The target is an alpha/beta hydrolase from Mycobacterium intracellulare.

Target sequence: MNAGRAPRAGEHPCCHRISGLCAPVIATLYPVRRMVFVGGLLPVPGHSFVEHLAANPDAITFPEPQEQGTGPFGLTWESVREGFYHDCPESMARHAFSELRHQAFTVFTERCPISRWPDTPSIYVLMRDDRAVGESWARRNAIGRIGARVVELDGGHSPFFARPAELSAVLLSLDDPDMLKLQLR

Starting minibinder: METPQELLQRVLAEQGGNAGLDPNVRKAFDDPNATMKDMVDAMIDWPKRNDFPGKTIVFPSDPFYQ

Predicted complex (target, then binder):
């Protein structure tokens, strides 16, 4: 491994391979202590996310591509830079874009196969400058629909790349009783 | 010395938030024909292999994954 070279696949540990749209189904089937959503989309039991989007267009604020791009679902570098990585260094953002992969669109079009949100505690980490997922939608659905605790984080959609120390601090704080008392902010 | 990125990966590993690094989970999610059941099955198998019952699971923000 050559020190100082641009990151290769695997050298920026990528945690972006898991859709939150599967999360409550997993929690229904497997005993997890809690779910932590680092932003992202929250499924609706019994409904597809596409169906939910039709009624709730403010869920996704991601910039619409002006032309067919080379990324997953036809995304362009310009849209991805703005929507996912606006607060990342450009070289990191370009590497992340090159690593984007298709997720089967079925995760958006299939009905969420549970009848209700599981009792498992849910925490939603809301990034204040997220340009891909709408803040109003996120608060309404995380708090009002799911009863999740919201913890705020500065920055954009991708704190795994842009703010790893700050995200770590949030994750470590989840068991801190003093931080739990302050989560209503 | 641990970098901020290395710290994050250690924290995610302790809280079960690194499922996306598991080769079997990645294989399931890389399949453009995968159903939600296929993805859920791969995710559930990962905690069993890592003996993490009752752990926190962290889900990344990105609706399109890497």
């Amino acid at each position: 491994m050559n020190a100082g070279r641009a990151p290769r696949a695997g050298e920026h540990p990528c945690c972006h391979r898991i859709s939150g749209l599967c999360a409550p189904v997993i929690a229904t089937l497997y005993p997890v202590r809690r779910m932590v959503f680092v932003g992202g989309l929250l499924p609706v039991p019994g409904h597809s996310f596409v169906e939910h989007l039709a009624a709730n267009p403010d869920a996704i604020t991601f910039p619409e591509p002006q032309e067919q791009g080379t990324g997953p679902f036809g995304l362009t570098w310009e849209s991805v830079r703005e929507g996912f990585y606006h607060d990342c260094p450009e070289s990191m953002a370009r590497h992340a874009f090159s690593e984007l992969r298709h997720q089967a669109f079925t995760v958006f079009t299939e009905r969420c196969p549970i009848s209700r949100w599981p009792d498992t505690p849910s925490i939603y980490v809301l990034m204040r400058d997220d340009r891909a997922v709408g803040e109003s939608w996120a608060r309404r659905n995380a708090i009002g629909r799911i009863g999740a605790r919201v913890v705020e984080l500065d920055g954009g959609h991708s704190p795994f790349f842009a703010r790893p120390a700050e995200l770590s601090a949030v994750l470590l704080s989840l068991d801190d009783p003093d931080m739990l008392k302050l989560q209503l902010r | 010395m641990e970098t901020p990125q290395e710290l994050l990966q250690r924290v995610l590993a302790e809280q079960g938030g690194n499922a996306g690094l598991d080769p079997n989970v990645r294989k399931a999610f890389d399949d453009p024909n995968a159903t939600m059941k296929d993805m859920v099955d791969a995710m559930i198998d990962w905690p069993k292999r890592n003996d993490f019952p009752g752990k926190t699971i962290v889900f990344p923000s990105d609706p399109f994954y890497q």

All structures and binding outcomes here are computed predictions, not measurements.

## Round 1: Ile57 and Asp62

The binder's Ile57 goes to Val and Asp62 to His. Ile57 sits in a strand, touching the target's Val32 and pairing with its Arg34 and Val36 backbone; Asp62, in a loop, touches target His16.

The design ranks about the same, so the baseline stays. Val57 keeps the same contacts, probably because strand pairing depends on the backbone. His62 moves to the target's Phe84 and His157.

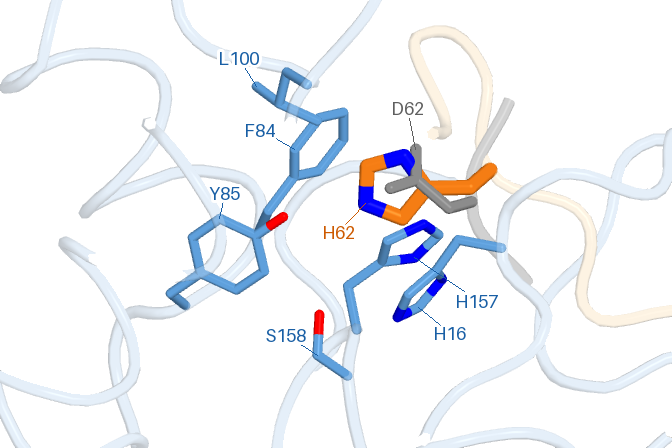
Asp62 to His near target His16, Phe84 and His157, with the old side chain gray, the new one orange and target residues blue. Throughout, dashed lines are the polar contacts of just the one model drawn; only those that persist from model to model count as bonds in the text.

## Round 2: Gly17 and Asp30

Gly17, with no steady target contact, becomes Arg. Asp30, which forms a salt bridge from helix 3 to the target's Arg101, becomes Ser.

Predicted affinity is lower. Arg17 finds no partner, and Ser30 only grazes target Arg101 and His102. The lost charge pair is a plausible cause, though not an isolated one.

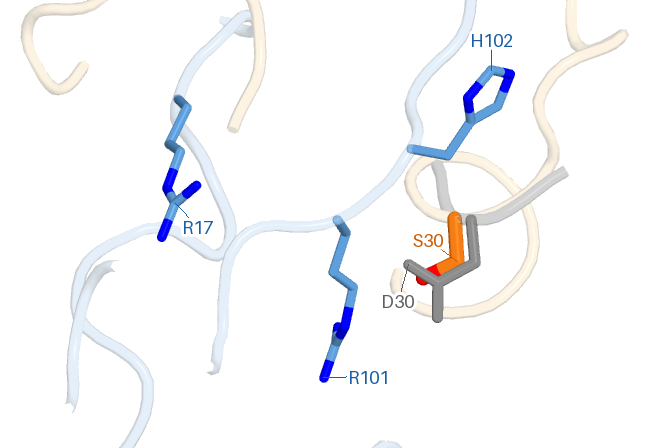
Asp30 to Ser beside target Arg101 and His102.

## Round 3: Pro47 and Thr56

Pro47 in helix 4, resting against the target's Tyr30, goes to Leu. Thr56, a loop residue hydrogen-bonded to target Arg34, goes to Asp.

This design ranks better and becomes the baseline. Leu47 adds a backbone hydrogen bond to Tyr30, which the binder's Phe52 and Pro53 now also reach. Asp56 forms salt bridges with target Arg33 and Arg34, despite the like charge of target Asp175 nearby. Either the closer fit or the charge pairing could explain the gain.

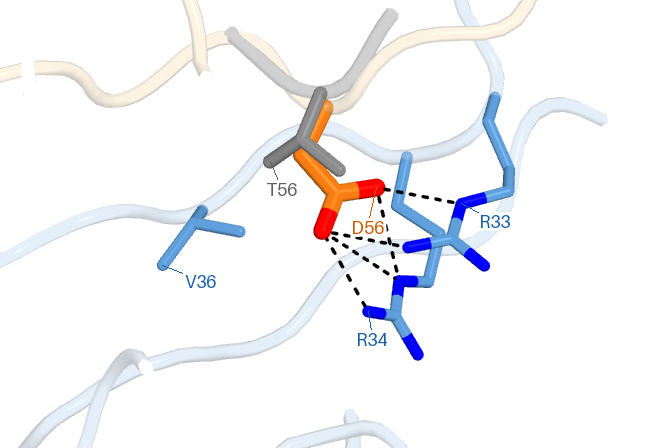
Thr56 to Asp with target Arg33, Arg34 and Val36.

## Round 4: Pro4 and Asp22

The mutations are Pro4 to Ile and Asp22 to Gln. Pro4 holds helix 1 against the target's Pro164 and Ala165, while Asp22 has no lasting contact.

By the model, the result is less likely to bind. Gln22 stays unengaged, but the pose shifts: Ile4 meets target His12 and Leu172, and the binder's Gln5 and Leu7 lose contacts. Proline may help seat this helix.

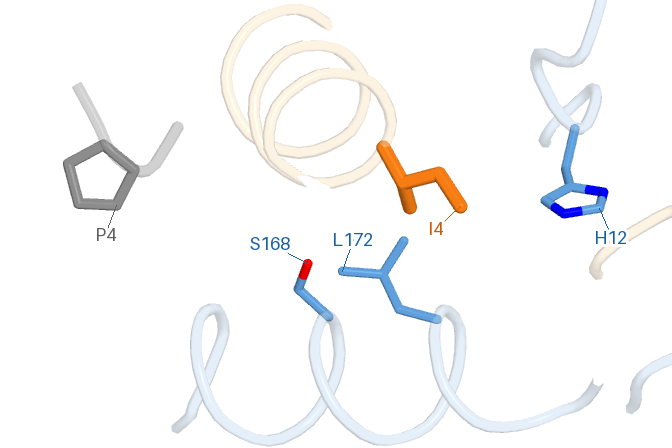
Pro4 to Ile near target His12, Ser168 and Leu172, with the old binder overlaid on the new pose.

## Round 5: Lys55 and Pro60

Lys55, backbone-bonded to the target's Arg33, becomes Tyr. Pro60, lying against target Ile18 and Phe160, becomes Gly.

Predicted affinity is essentially unchanged, and neither is kept. Tyr55 retains the bond and reaches target His12, while Gly60 swaps nonpolar contacts for a backbone bond to target His16. Gains and losses may cancel.

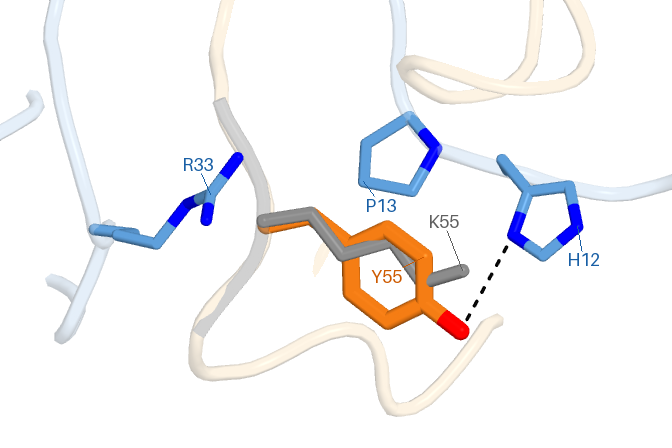
Lys55 to Tyr beside target His12, Pro13 and Arg33.

## Round 6: Phe29, Met36 and Ile44

Phe29 goes to Leu, Met36 to Trp and Ile44 to Val. On the target, Phe29 touches Ile18; Met36 touches Val107, Glu110 and Pro113; and Ile44 touches Ile26, Leu29 and Tyr30.

The combination ranks worse. Leu29 keeps its partner and Trp36 reaches further, to target Leu21, Cys22 and Val25, but Val44 loses Tyr30. The pose shifts and helix 1 leaves target Pro164, so the bulky ring may fit only at a cost elsewhere.

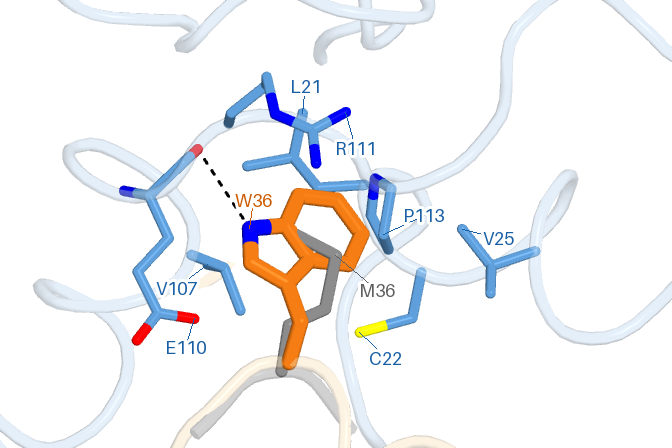
Met36 to Trp among target Leu21, Cys22, Val25, Val107, Glu110 and Pro113.

## Round 7: Met36 and Asp62

Met36, in helix 4 against the target's Val107, Glu110 and Pro113, becomes Leu. Asp62, now just brushing target Phe84 and His157, becomes His.

Predicted affinity is higher, and both join the baseline. Leu36 sits against target Cys22 and Pro113 and keeps the backbone bond to Glu110, while the binder's Met39 gains target Ile18. His62 has no steady contact, which hints that compact leucine helps, without proving it.

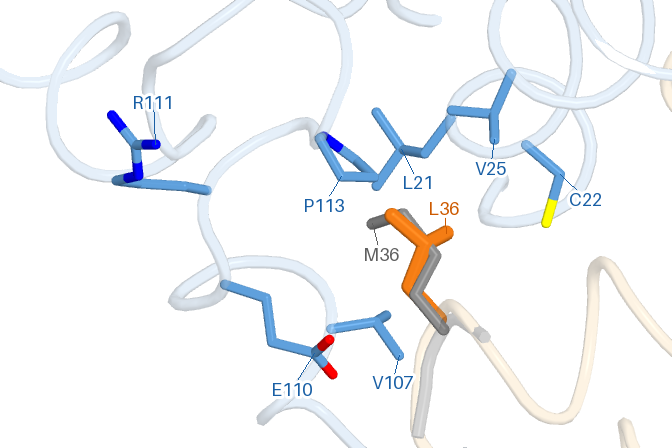
Met36 to Leu near target Cys22, Val107, Glu110 and Pro113.

## Round 8: Val40, Val58 and Phe59

Val40 goes to Gln, Val58 to Ile and Phe59 to Trp. Val40 covers the target's Cys22, Val25 and Ile26; Val58 touches its Val36; and Phe59 nestles among its Ser19, Gly20, Ala23, Ile26 and Met35.

The model makes this design less likely to bind. Ile58 adds target Leu171 and Trp59 trades Met35 for Phe37, but Gln40 loses Cys22 and Ile26. A polar amide probably suits that greasy patch poorly, though the larger ring could also contribute.

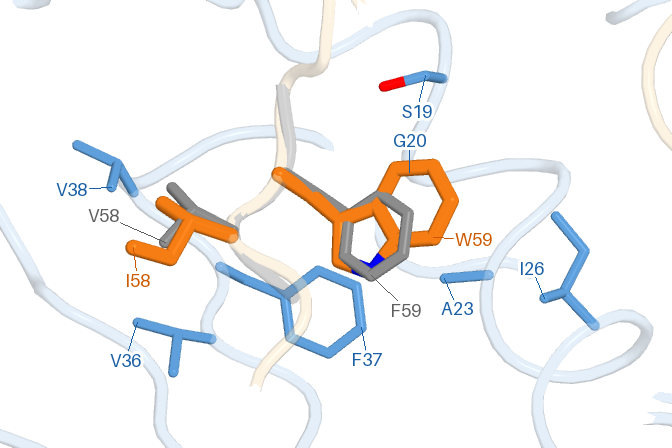
Phe59 to Trp and Val58 to Ile, with target Ala23, Ile26, Val36 and Phe37.

## Round 9: Val11 and Asp30

Val11, in helix 1 against the target's Leu171 and Leu172, becomes Thr. Asp30, paired with target Arg101, becomes Glu.

Predicted affinity drops. Glu30 preserves the salt bridge, but Thr11 loses both leucines and the pose shifts. The likelier cause is a hydroxyl where a methyl faced nonpolar surface.

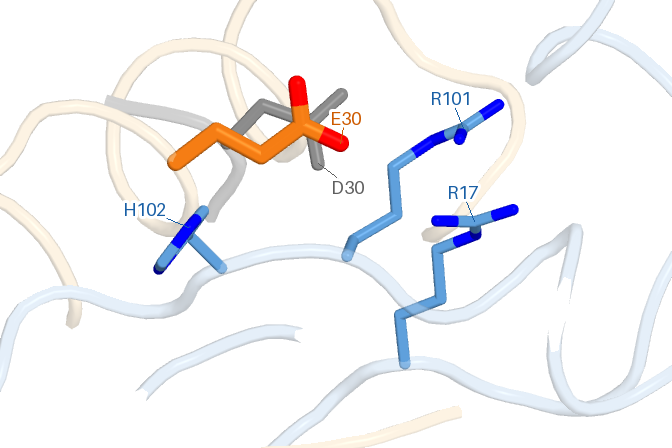
Asp30 to Glu beside target Arg101.

## Round 10: Val40, Gly54 and Gln66

Val40 goes to Pro, Gly54 to Ser and Gln66 to Val. Val40 touches the target's Cys22, Val25 and Ile26, Gly54 bonds to its Pro31 backbone, and Gln66 has no stable partner.

The design ranks below the baseline. Pro40 keeps those contacts and Val66 finds target Leu100, but the pose shifts, and the binder's Ser54 and Leu47 lose their backbone bonds. Proline may strain the helix, or the loop may need glycine's flexibility.

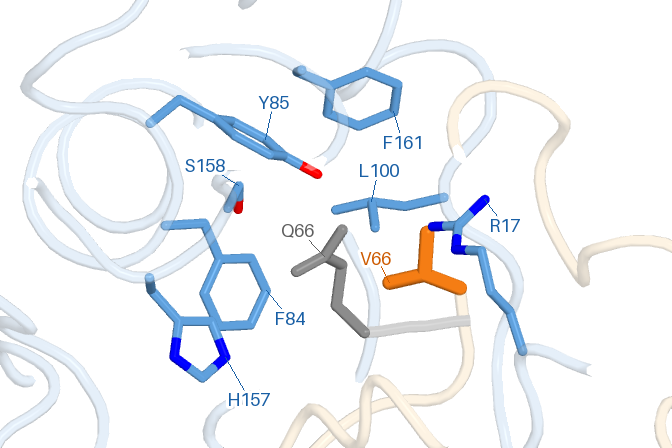
Gln66 to Val near target Phe84, Tyr85 and Leu100.

## Round 11: Ala34, Leu36 and Asp56

Ala34 becomes Gly, Leu36 becomes Ile and Asp56 becomes Asn. On the target, Ala34 skims the area around Thr106, Leu36 touches Cys22 and Pro113, and Asp56 pairs with Arg33 and Arg34.

The ranking hardly moves, and the baseline stands. Gly34 bonds to Thr106 through its backbone, Ile36 leans toward target Val107, and Asn56 hydrogen-bonds to target Arg34 and Asp175. The salt bridges seem replaceable, at least in this combination.

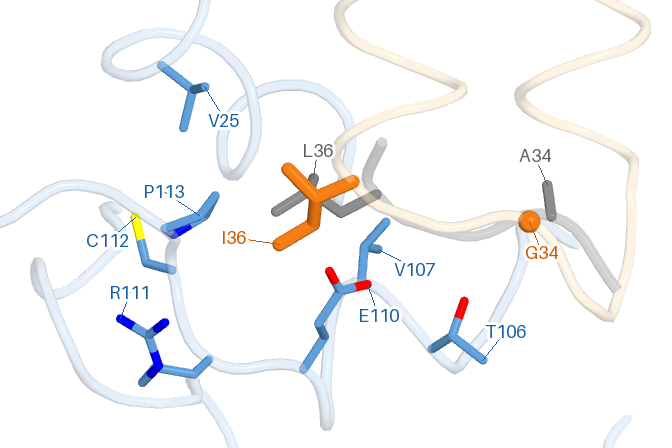
Leu36 to Ile and Ala34 to Gly, with target Thr106, Val107, Glu110 and Pro113.

## Round 12: Leu12, Asp30 and Met39

Leu12 goes to Arg, Asp30 to Ser and Met39 to Asn. Leu12 grazes the target's Leu171, Asp30 pairs with its Arg101, and Met39 reaches its Ile18, Cys22 and Val107.

Binding is less likely, by the model. Arg12 gains target Phe160, but Ser30 loses the salt bridge and short, polar Asn39 scarcely reaches its nonpolar neighbors. Both losses may count.

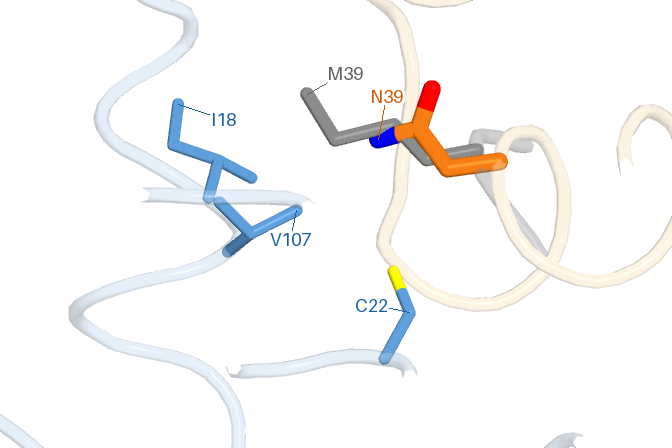
Met39 to Asn with target Ile18, Cys22 and Val107.

## Round 13: Ile44 and Leu47

Ile44, against the target's Ile26, Leu29 and Tyr30, becomes Leu. Leu47, also on Tyr30, becomes Thr.

This pair ranks worse. Leu44 keeps all three partners, but Thr47 makes only glancing contact and loses the backbone bond as the pose shifts. Tyr30 appears to prefer a longer nonpolar neighbor.

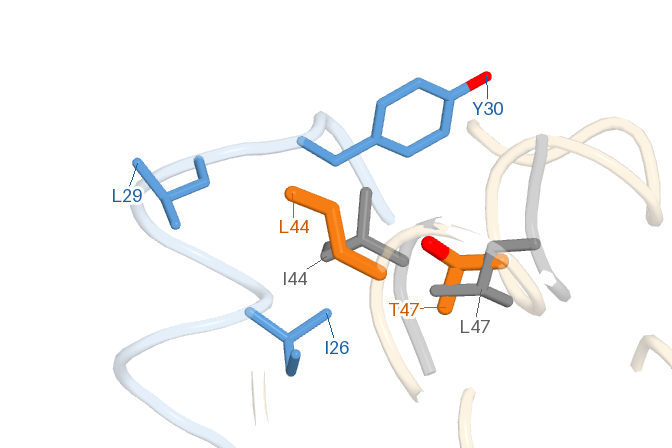
Ile44 to Leu and Leu47 to Thr, facing target Ile26, Leu29 and Tyr30.

## Round 14: Leu8 and Ala34

Leu8, tucked against the target's Phe160, Pro164 and Leu167, goes to Phe. Ala34, lightly touching target Thr106, goes to Ser.

Predicted affinity falls. Phe8 keeps the same partners and Ser34 adds a backbone bond to Thr106, while the binder's Met39 and Pro60 each lose a contact. Crowding is possible, but the contacts give no clear explanation.

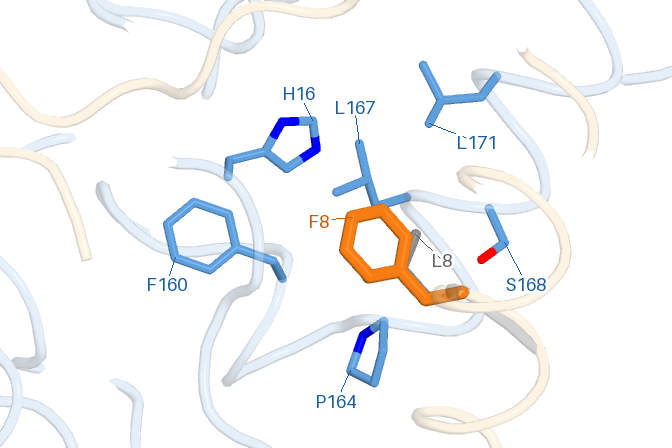
Leu8 to Phe among target Phe160, Pro164 and Leu167.

## Round 15: Gly54 and Lys55

Gly54 becomes Asp and Lys55 becomes Glu. These loop residues bond to the backbone of the target's Pro31 and Arg33, respectively.

The result ranks worse. Both bonds survive, but neither acid forms a salt bridge, and the binder's Ile44 and Pro53 lose target Tyr30. Replacing glycine may again disturb the loop.

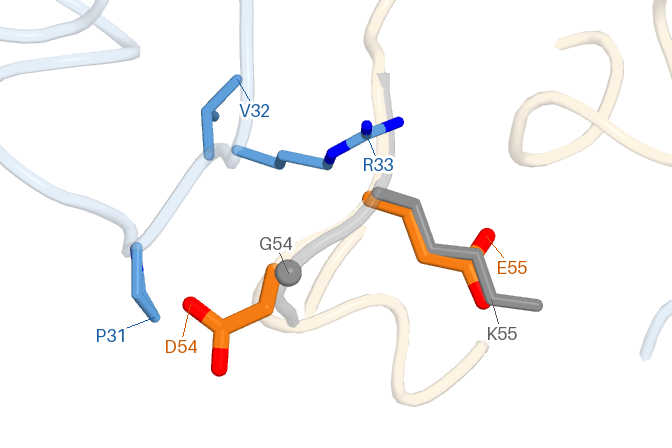
Lys55 to Glu and Gly54 to Asp, alongside target Pro31, Val32 and Arg33.

## Round 16: Asn33, Phe59 and Pro63

Asn33 goes to Ile, Phe59 to Tyr and Pro63 to Ala. Asn33 brushes the target's Ala104, Phe59 fills the site by its Ser19, Gly20 and Ala23, and Pro63 touches its Phe160.

Predicted affinity is far lower. The pose shifts, Tyr59 loses Ser19 and Gly20, and Ile33 and Ala63 make only faint contacts. With tryptophan also in a worse-ranked design, this site may have little room beyond phenylalanine.

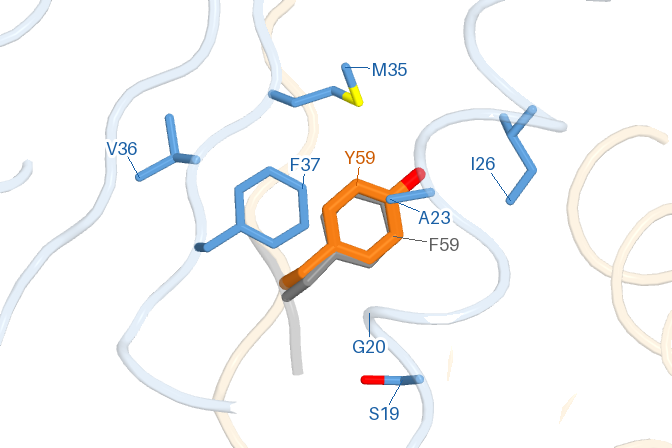
Phe59 to Tyr among target Ser19, Gly20, Ala23, Ile26 and Met35.

## Round 17: Gln15, Ser61 and Pro63

Gln15 becomes Asn, Ser61 becomes Gly and Pro63 becomes Ala. Gln15 skims the target's Leu171, Ser61 has no steady contact, and Pro63 touches target Phe160.

By the model, this design is more likely to bind, and it becomes the baseline. Asn15 and Ala63 touch little, but Gly61 bonds to the target's Val38 backbone and the binder's His62 reaches target Phe84. A more flexible tail may let the strand pairing extend. Ala63 alone now seems an unlikely cause of the previous drop.

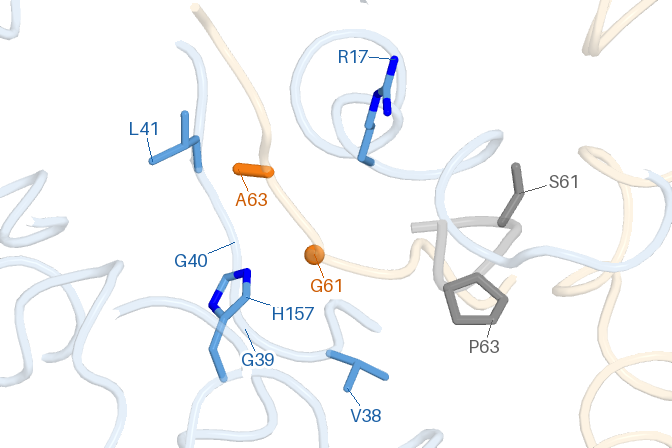
Ser61 to Gly and Pro63 to Ala near target Arg17, Val38 and His157, with the old binder overlaid on the new pose.

## What this target wants

The best design comes from round 17. It carries the mutations of rounds 3, 7 and 17, ranks far better than the start, and has a confidently predicted interface.

Final minibinder: METPQELLQRVLAENGGNAGLDPNVRKAFDDPNATLKDMVDAMIDWLKRNDFPGKDIVFPGHAFYQ

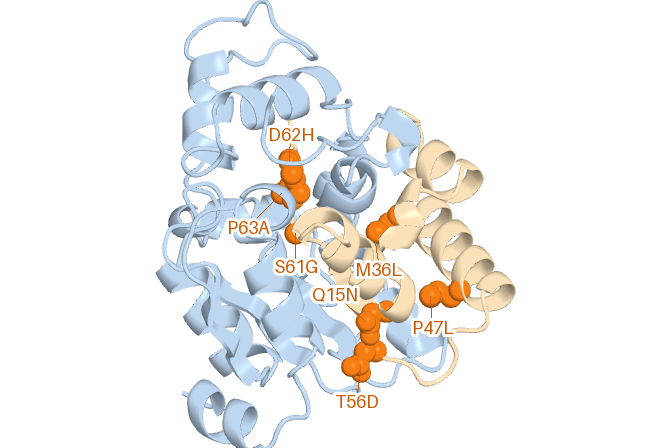
The final complex, with the target pale blue, the binder pale orange and side chains that differ from the start as orange spheres.

Mutations always came in groups, so single-position preferences are inferences. The predictions favor a binder that pairs its backbone, from Gly54 to Gly61, with the target's Pro31 to Val38. Along that stretch they favor glycine at both ends, phenylalanine at 59, and an acid or perhaps an amide at 56, facing target Arg34.

They also favor medium-sized nonpolar side chains on helix 4: Leu36, Met39, Val40, Ile44 and Leu47 cover the target's surface from Ile18 to Tyr30, along with its Val107 and Pro113. In helix 1, Pro4, Leu8 and Val11 suit the target's patch from Phe160 to Leu172, and binder Asp30 supplies a charge partner for target Arg101.

The changes to avoid, as modelled, are polar side chains at binder positions 11, 39, 40 and 47, bulkier rings at 8, 36 and 59, and loss of the acid at 30 or the glycine at 54.